User: How can a small protein grip a surface where greasy side chains lie among charged ones? My target is a winged helix-turn-helix transcriptional regulator from Actinomycetes, and I have a 63-residue minibinder to start from.

Target: MTEQVKWLNEQEKALWGSFLAIEGHLHLAIQRDLKTSSDLTEPEFEVLVHLSEADGPVRMTALADALQWERSRVSHQVTRMTKRGLVQRTSCPEDGRGAFVSTTAEGMREIEKAAPDHVRTVRRVFLDRLDDDDKRELARLLAKVESGFDVTRTSAPSGVPSKA

Starting binder: SSLYGPDFPLRIYRNRVWAYFLEGEPEKAREYAEKFKEASPEKFEKVFGENFEDFLEEMARRR

Co-folded model of the target and the binder:
């Protein structure tokens, strides 16, 4: 099926371009805030955020799923963060085989320093530009796109190429 | 993620309790458990139980 590509029209090109530009701008703004308010890189911040949401140590595979990262990437990142004293590996008393990860007190200090400015940036750059109706409609639209991922991952095994 | 939610401060206290316990600093863990309890006594009981020292003893047995 290589006969014809359904290229994006002008409206679709503009929409996709805006999405990428917003993502890039948020990414840079977050990096600048983290450097100003803490000693964290953006990947370190995201790891610490997900770990902070758990009630105790988190299995490496669960952390990878939550971050939507490849397991090798999570493993390398955790190793680097352990050397920096931001996280620590622990064992599961019942399993003993899987690596678990938790924050250190130092990792928590860094996320506490970074979190207020991070929230302010997300509001300033993105959320404050939207009223309640805008947020509701955008959430609805994003959910439509996300539902395609869930259907592809859960119900369409082999006949359709799917990459999230 | 709940980083942006109103429970963020309580989660920070909870995570410091775990971090200090795992680092072998139970006195600092108690300090943050008290901060959690002062902020939300009801959630404190749900997370740590009625007696924090029993919680620590249970965590120590499970290590």
């Amino acid at each position: 099926m290589t006969e014809q590509v359904k290229w994006l029209n002008e409206q679709e090109k503009a929409l996709w371009g805006s999405f990428l530009a917003i993502e890039g701008h948020l990414h840079l703004a977050i990096q600048r805030d983290l450097k100003t308010s803490s000693d964290l890189t953006e990947p370190e911040f995201e790891v610490l955020v997900h770990l902070s949401e758990a009630d105790g140590p988190v299995r490496m595979t669960a952390l990878a799923d939550a971050l939507q990262w490849e397991r090798s990437r999570v493993s390398h990142q955790v190793t680097r963060m352990t050397k920096r004293g931001l996280v620590q590996r622990t064992s599961c008393p019942e399993d003993g085989r899987g690596a678990f990860v938790s924050t250190t007190a130092e990792g928590m200090r860094e996320i506490e320093k970074a979190a207020p400015d991070h929230v302010r940036t997300v509001r300033r750059v993105f959320l404050d530009r939207l009223d309640d109706d805008d947020k509701r409609e955008l959430a609805r639209l994003l959910a439509k796109v996300e539902s395609g991922f869930d259907v592809t991952r859960t119900s369409a095994p082999s006949g359709v190429p799917s990459k999230a | 993620s709940s980083l942006y939610g109103p429970d963020f401060p309580l989660r920070i206290y909870r995570n410091r309790v775990w971090a200090y316990f795992l680092e072998g600093e139970p006195e600092k863990a108690r300090e943050y458990a008290e901060k959690f309890k002062e902020a939300s006594p009801e959630k404190f009981e749900k997370v740590f139980g009625e007696n924090f020292e029993d919680f620590l003893e249970e965590m120590a047995r499970r290590r």

Reply: It has to cover the nonpolar patches while leaving nearby polar groups with partners or water. Here the binder's opening loop lies by the target's Phe45, Val49 and Val119, and its first helix runs past the target's Ser52, Asp55, Ala105, Met108 and Glu112. All structures and outcomes here are computed, so any verdict on binding is a prediction from a modeled interface, not a measurement.

User: Each design puts substitutions into the best binder so far, the incumbent. What happens with Y20I and R62Q? Tyr20 rests on target Ala105, while Arg62 only grazes target Pro93.

Reply: The design scores below the starting binder, and no reliable pose emerges. Losing the broad ring at position 20 may matter, but there are no contacts to check that against.

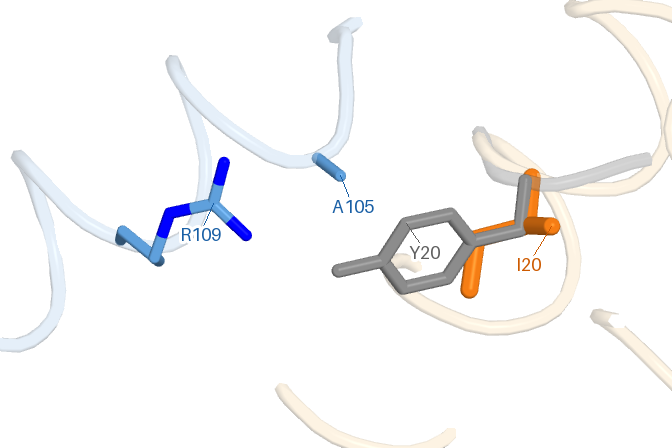
Y20I near target Ala105 and Arg109, with the old side chain gray, the new one orange and target residues blue. The close-ups each come from a single predicted structure, whose polar contacts are dashed; a bond that most other predictions lack is treated as absent in the text.

User: What about R14K with R16M? Arg14 forms a salt bridge with target Asp55 and hydrogen bonds to the backbone of Ser52 and Ala54. Arg16 touches target Met108 and pairs with Glu112, close to Arg109.

Reply: This design comes out far ahead in the prediction and becomes the incumbent. Lys14 keeps the salt bridge and the bond to Ala54. Met16 lies against target Ala105, Met108 and Arg109, and binder Ala19 now reaches Ala105. Replacing a repelled positive charge with a flexible nonpolar chain plausibly outweighs the lost Glu112 pairing, though either substitution could contribute.

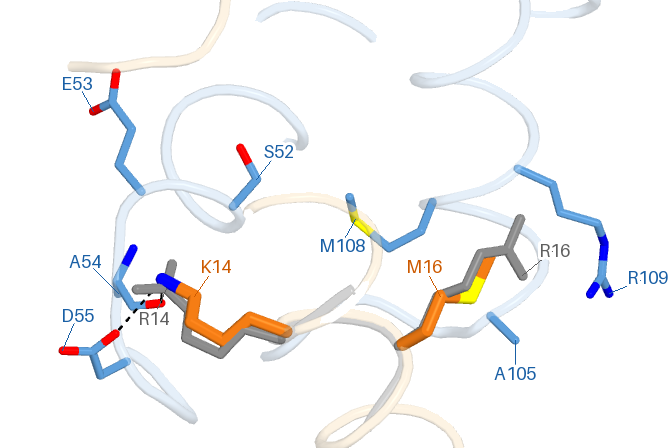
R14K and R16M with target Ser52, Ala54, Asp55, Ala105, Met108 and Arg109.

User: With those carried forward, take I12N and A33L. Ile12 leans on target Glu112, and Ala33 has no lasting target contact.

Reply: The calculation strongly disfavors the pair. Asn12 hydrogen bonds to Glu112, Leu33 stays off the target, and the binder's Arg11 and Leu22 lose contacts. The new bond may be poor payment for nonpolar cover, although Leu33 could also disturb the binder's fold.

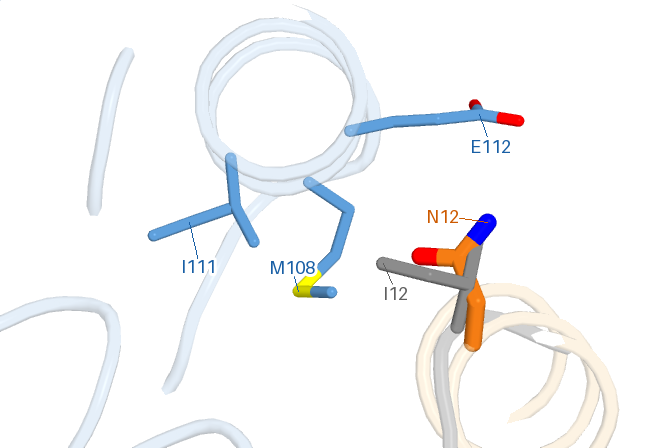
I12N beside target Met108, Ile111 and Glu112.

User: And I12T with N15S? Ile12 again starts against Glu112, while Asn15 hydrogen bonds to the target's Ser52 backbone and nestles against Ser52 and Met108.

Reply: It scores far below the incumbent. Thr12 touches target Met108 and Glu112, and Ser15 keeps asparagine's partners, though binder Arg11 leaves Ser52. These contacts hardly explain so large a drop; perhaps the smaller, polar side chains fill the space less well.

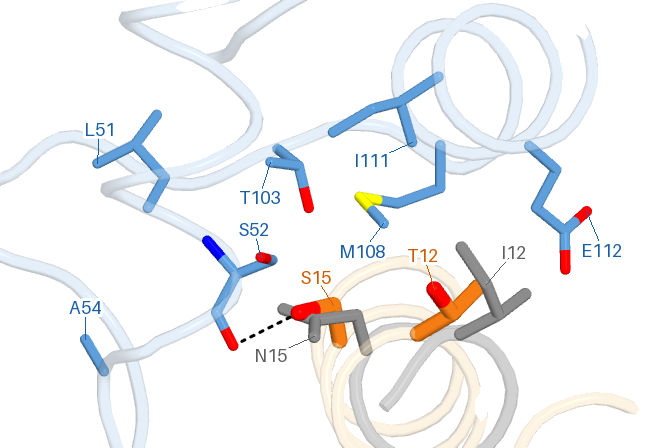
N15S and I12T with target Ser52, Met108, Ile111 and Glu112.

User: In the opening loop, Leu3 touches target Val49, and Tyr4 lies against His118 and Val119. How do L3R and Y4H fare?

Reply: They come out behind. Arg3 forms salt bridges with target Glu46 and Glu53, and His4 adds Ala115 to tyrosine's partners, while binder Lys14 loses its bond to Ala54. Exposed salt bridges often gain little over water, and this patch may prefer greasier residues.

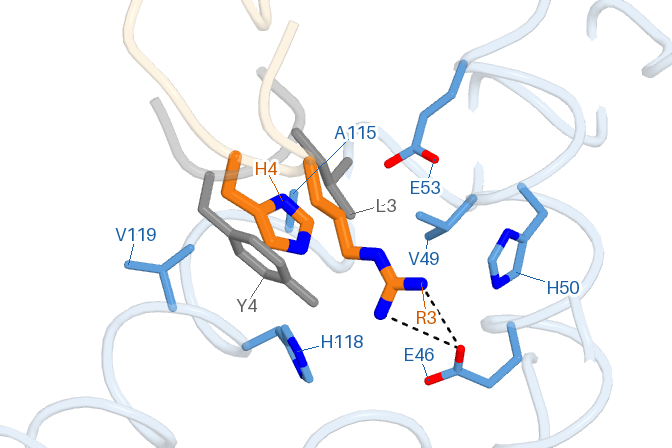
Y4H and L3R near target Glu46, Val49, Glu53, Ala115, His118 and Val119.

User: Consider N15Q with W18T. Asn15 sits at target Ser52 and Met108, and Trp18 covers the target's Asp55, Gly56 and Pro57.

Reply: The prediction puts this far behind. Gln15 adds a bond to the target's Ala54 backbone, but Thr18 has no stable contact. The pose shifts, with the binder's Phe8, Ile12 and Tyr32 gaining contacts as Lys14, Met16 and Ala19 lose some. Threonine probably cannot replace a broad ring over that loop, though glutamine may share the blame.

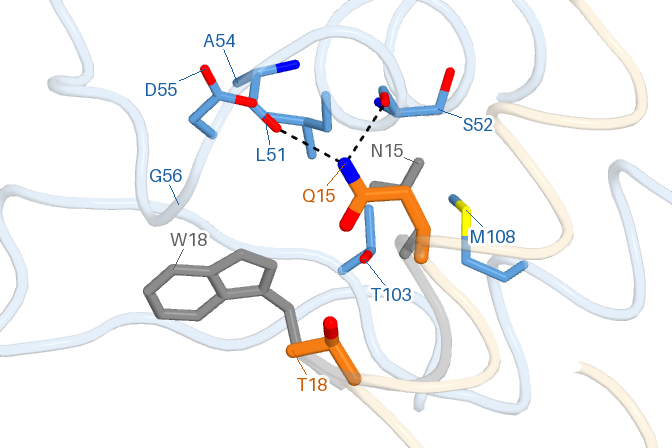
N15Q and W18T with target Ser52, Ala54, Asp55, Gly56 and Met108.

User: What of Y20R and L22A? In the incumbent, Tyr20 touches target Ala105 and hydrogen bonds to Arg109, while Leu22 meets Gln88.

Reply: This design is heavily disfavored. Arg20 still reaches Ala105 but brings a positive charge close to Arg109, and Ala22 scarcely reaches Gln88. Both repulsion and lost packing are likely costs.

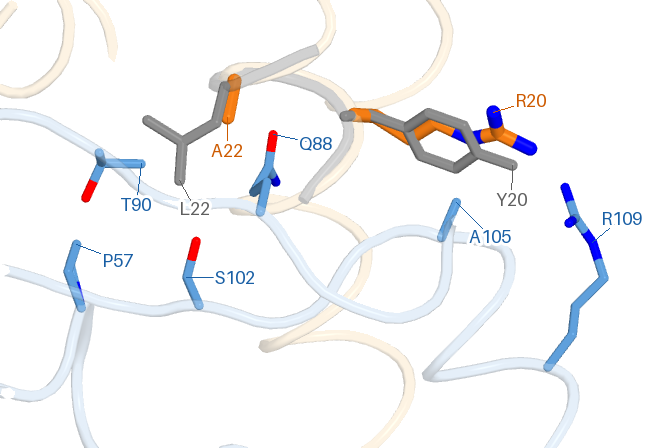
Y20R and L22A near target Gln88, Thr90, Ala105 and Arg109.

User: Suppose Y4H is paired with L22K, changing the tyrosine at target His118 and Val119 and the leucine at Gln88.

Reply: That scores below the incumbent. His4 keeps both partners and hydrogen bonds to His118, Lys22 trades Gln88 for a bond to target Ser102, and binder Lys14 loses its Ala54 bond. Again, new polar contacts seem not to repay lost nonpolar surface.

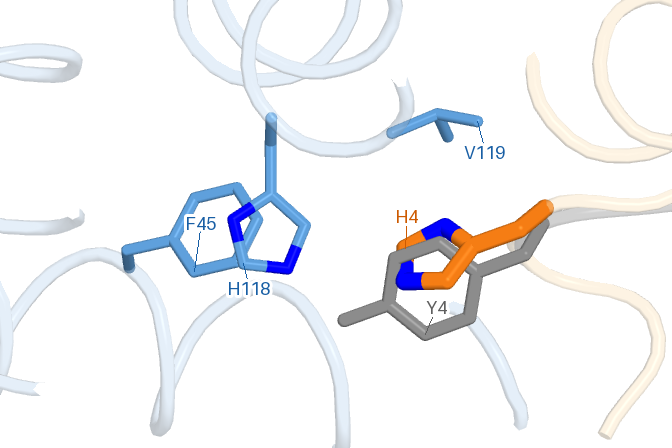
Y4H beside target Phe45, His118 and Val119.

User: How about N15Q with Y20H? Asn15 holds target Ser52 and Met108, and Tyr20 meets Ala105 and Arg109.

Reply: The calculation disfavors it. Gln15 again adds the Ala54 bond, while His20 keeps Ala105 but loses Arg109. The binder's Arg11, Ile12 and Lys14 each give up a contact, so the longer glutamine may unsettle the helix, and the smaller ring may cover less.

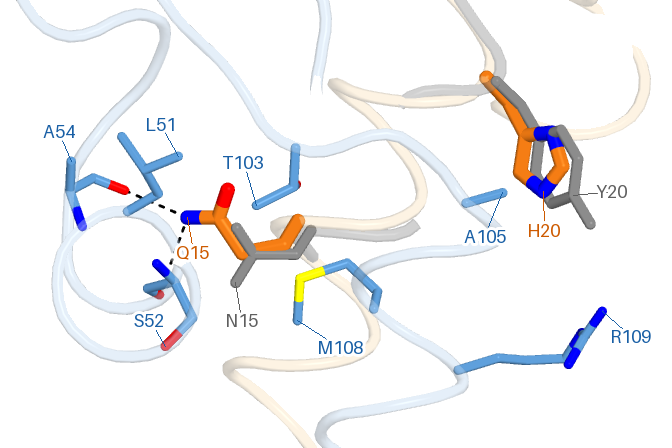
N15Q and Y20H with target Ser52, Ala54, Ala105, Met108 and Arg109.

User: Now K14R and E23R. Lys14 engages target Ala54 and Asp55, and Glu23 lies against Thr104 while hydrogen bonding to the Ala105 backbone.

Reply: The design falls far behind, without a dependable pose. Arginine at 14 was compatible with the starting pose, which casts suspicion on Arg23. It cannot accept a hydrogen bond from a backbone NH as glutamate can, and it would add positive charge near target Arg109.

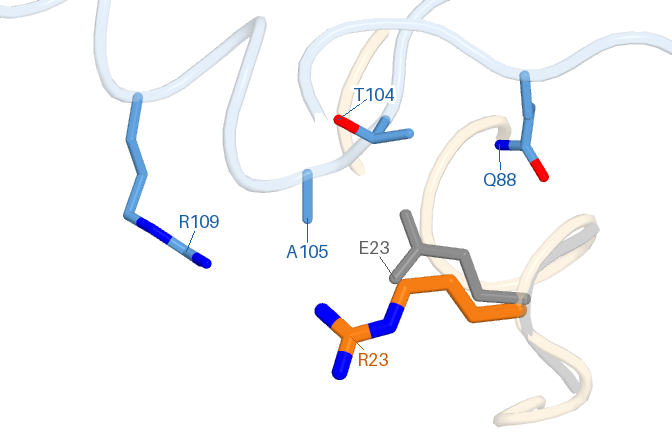
E23R laid onto the earlier design's pose, near target Gln88, Thr104, Ala105 and Arg109.

User: What do Y4F and Y20W do? Tyr4 touches target His118 and Val119, and Tyr20 has Ala105 and its bond to Arg109.

Reply: They come out ahead, making this the new incumbent. Phe4 contacts target Phe45, Val49 and Ala115 as well as His118 and Val119, and binder Leu3 gains Ser52. Trp20 keeps Ala105 without the Arg109 bond, binder Arg11 leaves the target, and Lys14 loses its Ala54 bond. Shedding the hydroxyl probably lets the ring at 4 settle into a nonpolar hollow, but tryptophan's share cannot be separated.

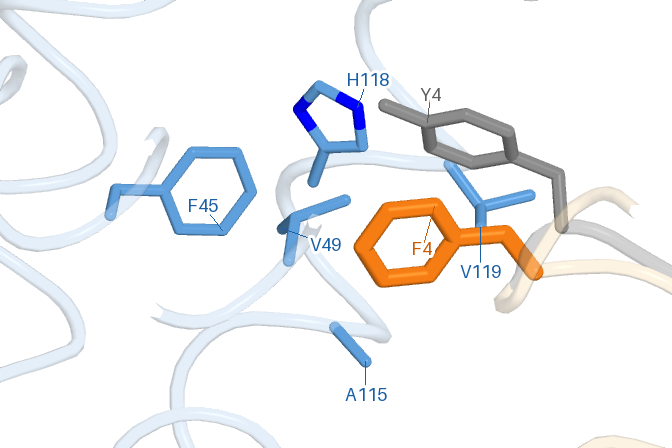
Y4F among target Phe45, Val49, Ala115, His118 and Val119.

User: On that background, take L3I and N15H. Leu3 touches target Val49, Ser52 and Glu53, with a backbone bond to Glu53. Asn15 still sits at Ser52 and Met108.

Reply: The pair scores far below the incumbent. Ile3 loses Val49, His15 adds a bond to the target's Ala54 backbone, and binder Leu22 gains Gln88. Isoleucine's earlier branching may shorten its reach, and a ring may fit poorly at 15.

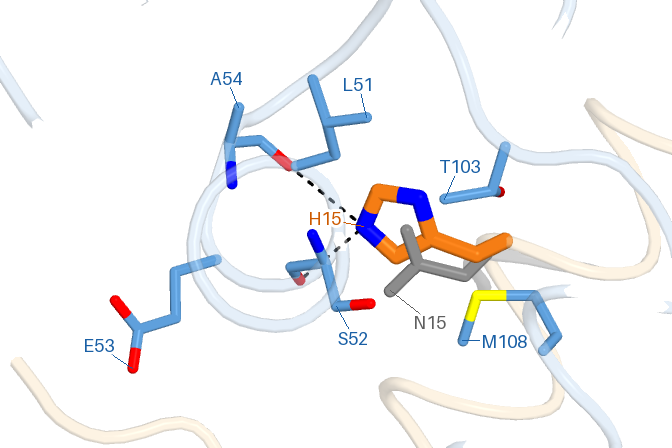
N15H near target Leu51, Ser52, Ala54 and Met108.

User: And R11V with I12V? Arg11 now has no persistent contact, and Ile12 rests against target Glu112.

Reply: The prediction is about level, so the incumbent stays. Val11 touches target Ser52, Val12 keeps Glu112, and the binder's Leu3 and Phe8 exchange some partners. Valine is nearly threonine's shape, which hints that nonpolar character matters at 12, though the accompanying substitutions differ.

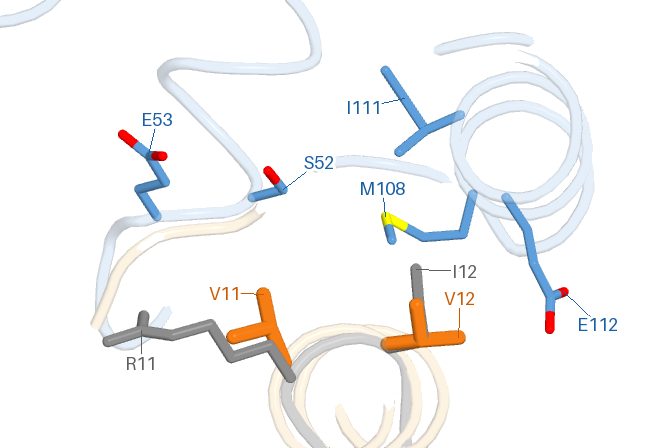
I12V and R11V with target Ser52, Glu53, Met108 and Glu112.

User: Leu22 currently lies against target Pro57 and Thr90, while binder Asn51 makes no regular contact. What about L22F and N51R?

Reply: The calculation finds little difference, and neither is kept. Phe22 meets the same residues and Arg51 stays clear of the target. The ring apparently offers nothing beyond leucine.

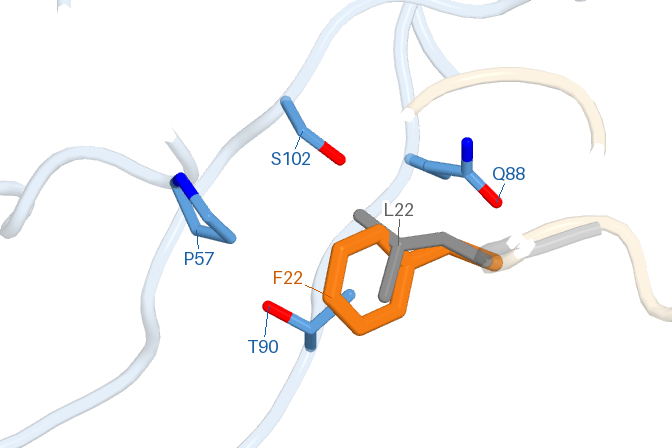
L22F near target Pro57, Gln88, Thr90 and Ser102.

User: What if L22F, at Pro57 and Thr90, comes with F8Y? Phe8 touches target Ile111, Glu112 and Ala115.

Reply: This one roughly ties with the incumbent, which stands. Phe22 keeps its partners, while Tyr8 retains only Ala115. The contacts do not explain why that loss costs so little.

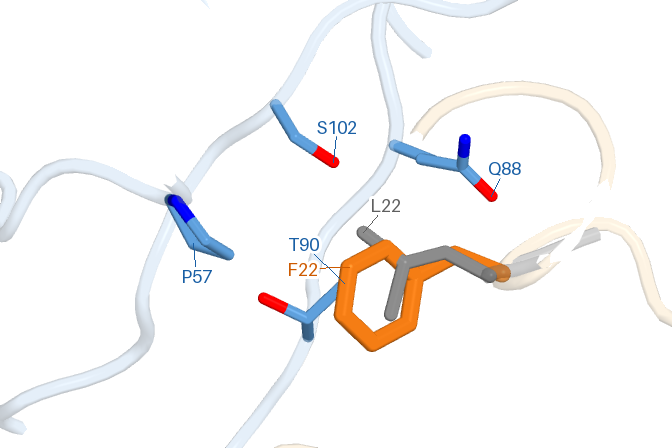
L22F with target Pro57 and Thr90, alongside Gln88 and Ser102.

User: How do M16L and E23M compare? Met16 lies on target Ala105 and Met108, and Glu23 touches Thr104 and bonds to the Ala105 backbone.

Reply: They score below the incumbent. Leu16 keeps methionine's partners, and binder Arg11 gains a bond to the target's Glu53 backbone. Met23 keeps Thr104 but loses the hydrogen bond, the likelier cost, although leucine's shape could matter too.

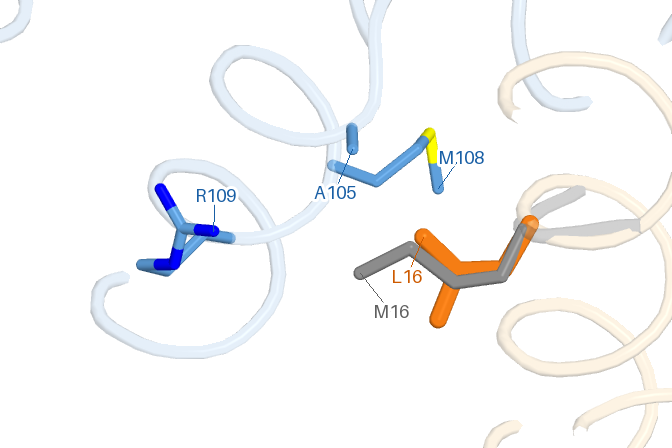
M16L beside target Ala105, Met108 and Arg109.

User: And N15R with E23M, replacing the side chains that bond to the target's backbone at Ser52 and Ala105?

Reply: The calculation strongly disfavors this design and yields no trustworthy pose. E23M left the pose definable when paired with M16L, so bulky, charged arginine at 15 is a plausible cause.

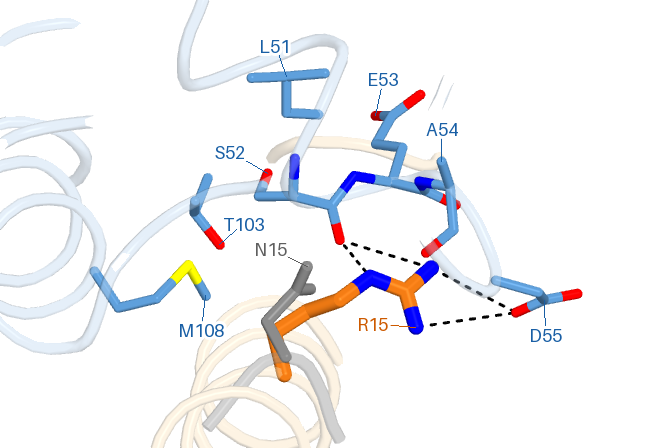
N15R near target Ser52, Glu53, Ala54, Asp55 and Met108.

User: Which design is best overall?

Reply: The one carrying Y4F, R14K, R16M and Y20W. It scores far above the start, and its interface is predicted with confidence.

Final binder: SSLFGPDFPLRIYKNMVWAWFLEGEPEKAREYAEKFKEASPEKFEKVFGENFEDFLEEMARRR

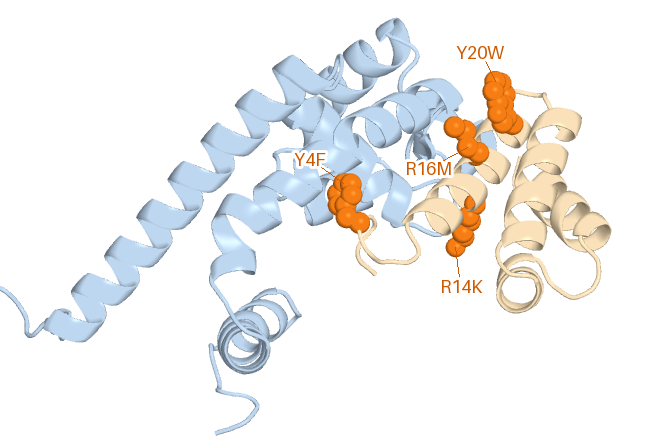
The whole final complex, target pale blue and binder pale orange, with side chains that differ from the start as orange spheres.

User: So what does this target want from a binder?

Reply: The predictions favor nonpolar cover with a few well-placed polar groups, though paired substitutions leave individual credit uncertain. In the binder's loop, they favor Leu3 against target Val49 and Phe4 in the hollow of Phe45, Ala115, His118 and Val119. Along the helix, they favor nonpolar residues at 12 and 16 by the target's Glu112 and Met108, Trp18 over Gly56 and Pro57, and a large aromatic at 20 on Ala105. Binder position 8 tolerates phenylalanine or tyrosine, and 22 leucine or phenylalanine.

The favored polar groups are the binder's Lys14 at target Asp55, Asn15 at the Ser52 backbone and Glu23 at the Ala105 backbone. Every design replacing Asn15 or Glu23 comes out behind. The predictions also argue against positive charge near target Arg109, shrinking the large side chains at 18 and 20, and giving up nonpolar packing merely to add a hydrogen bond or salt bridge.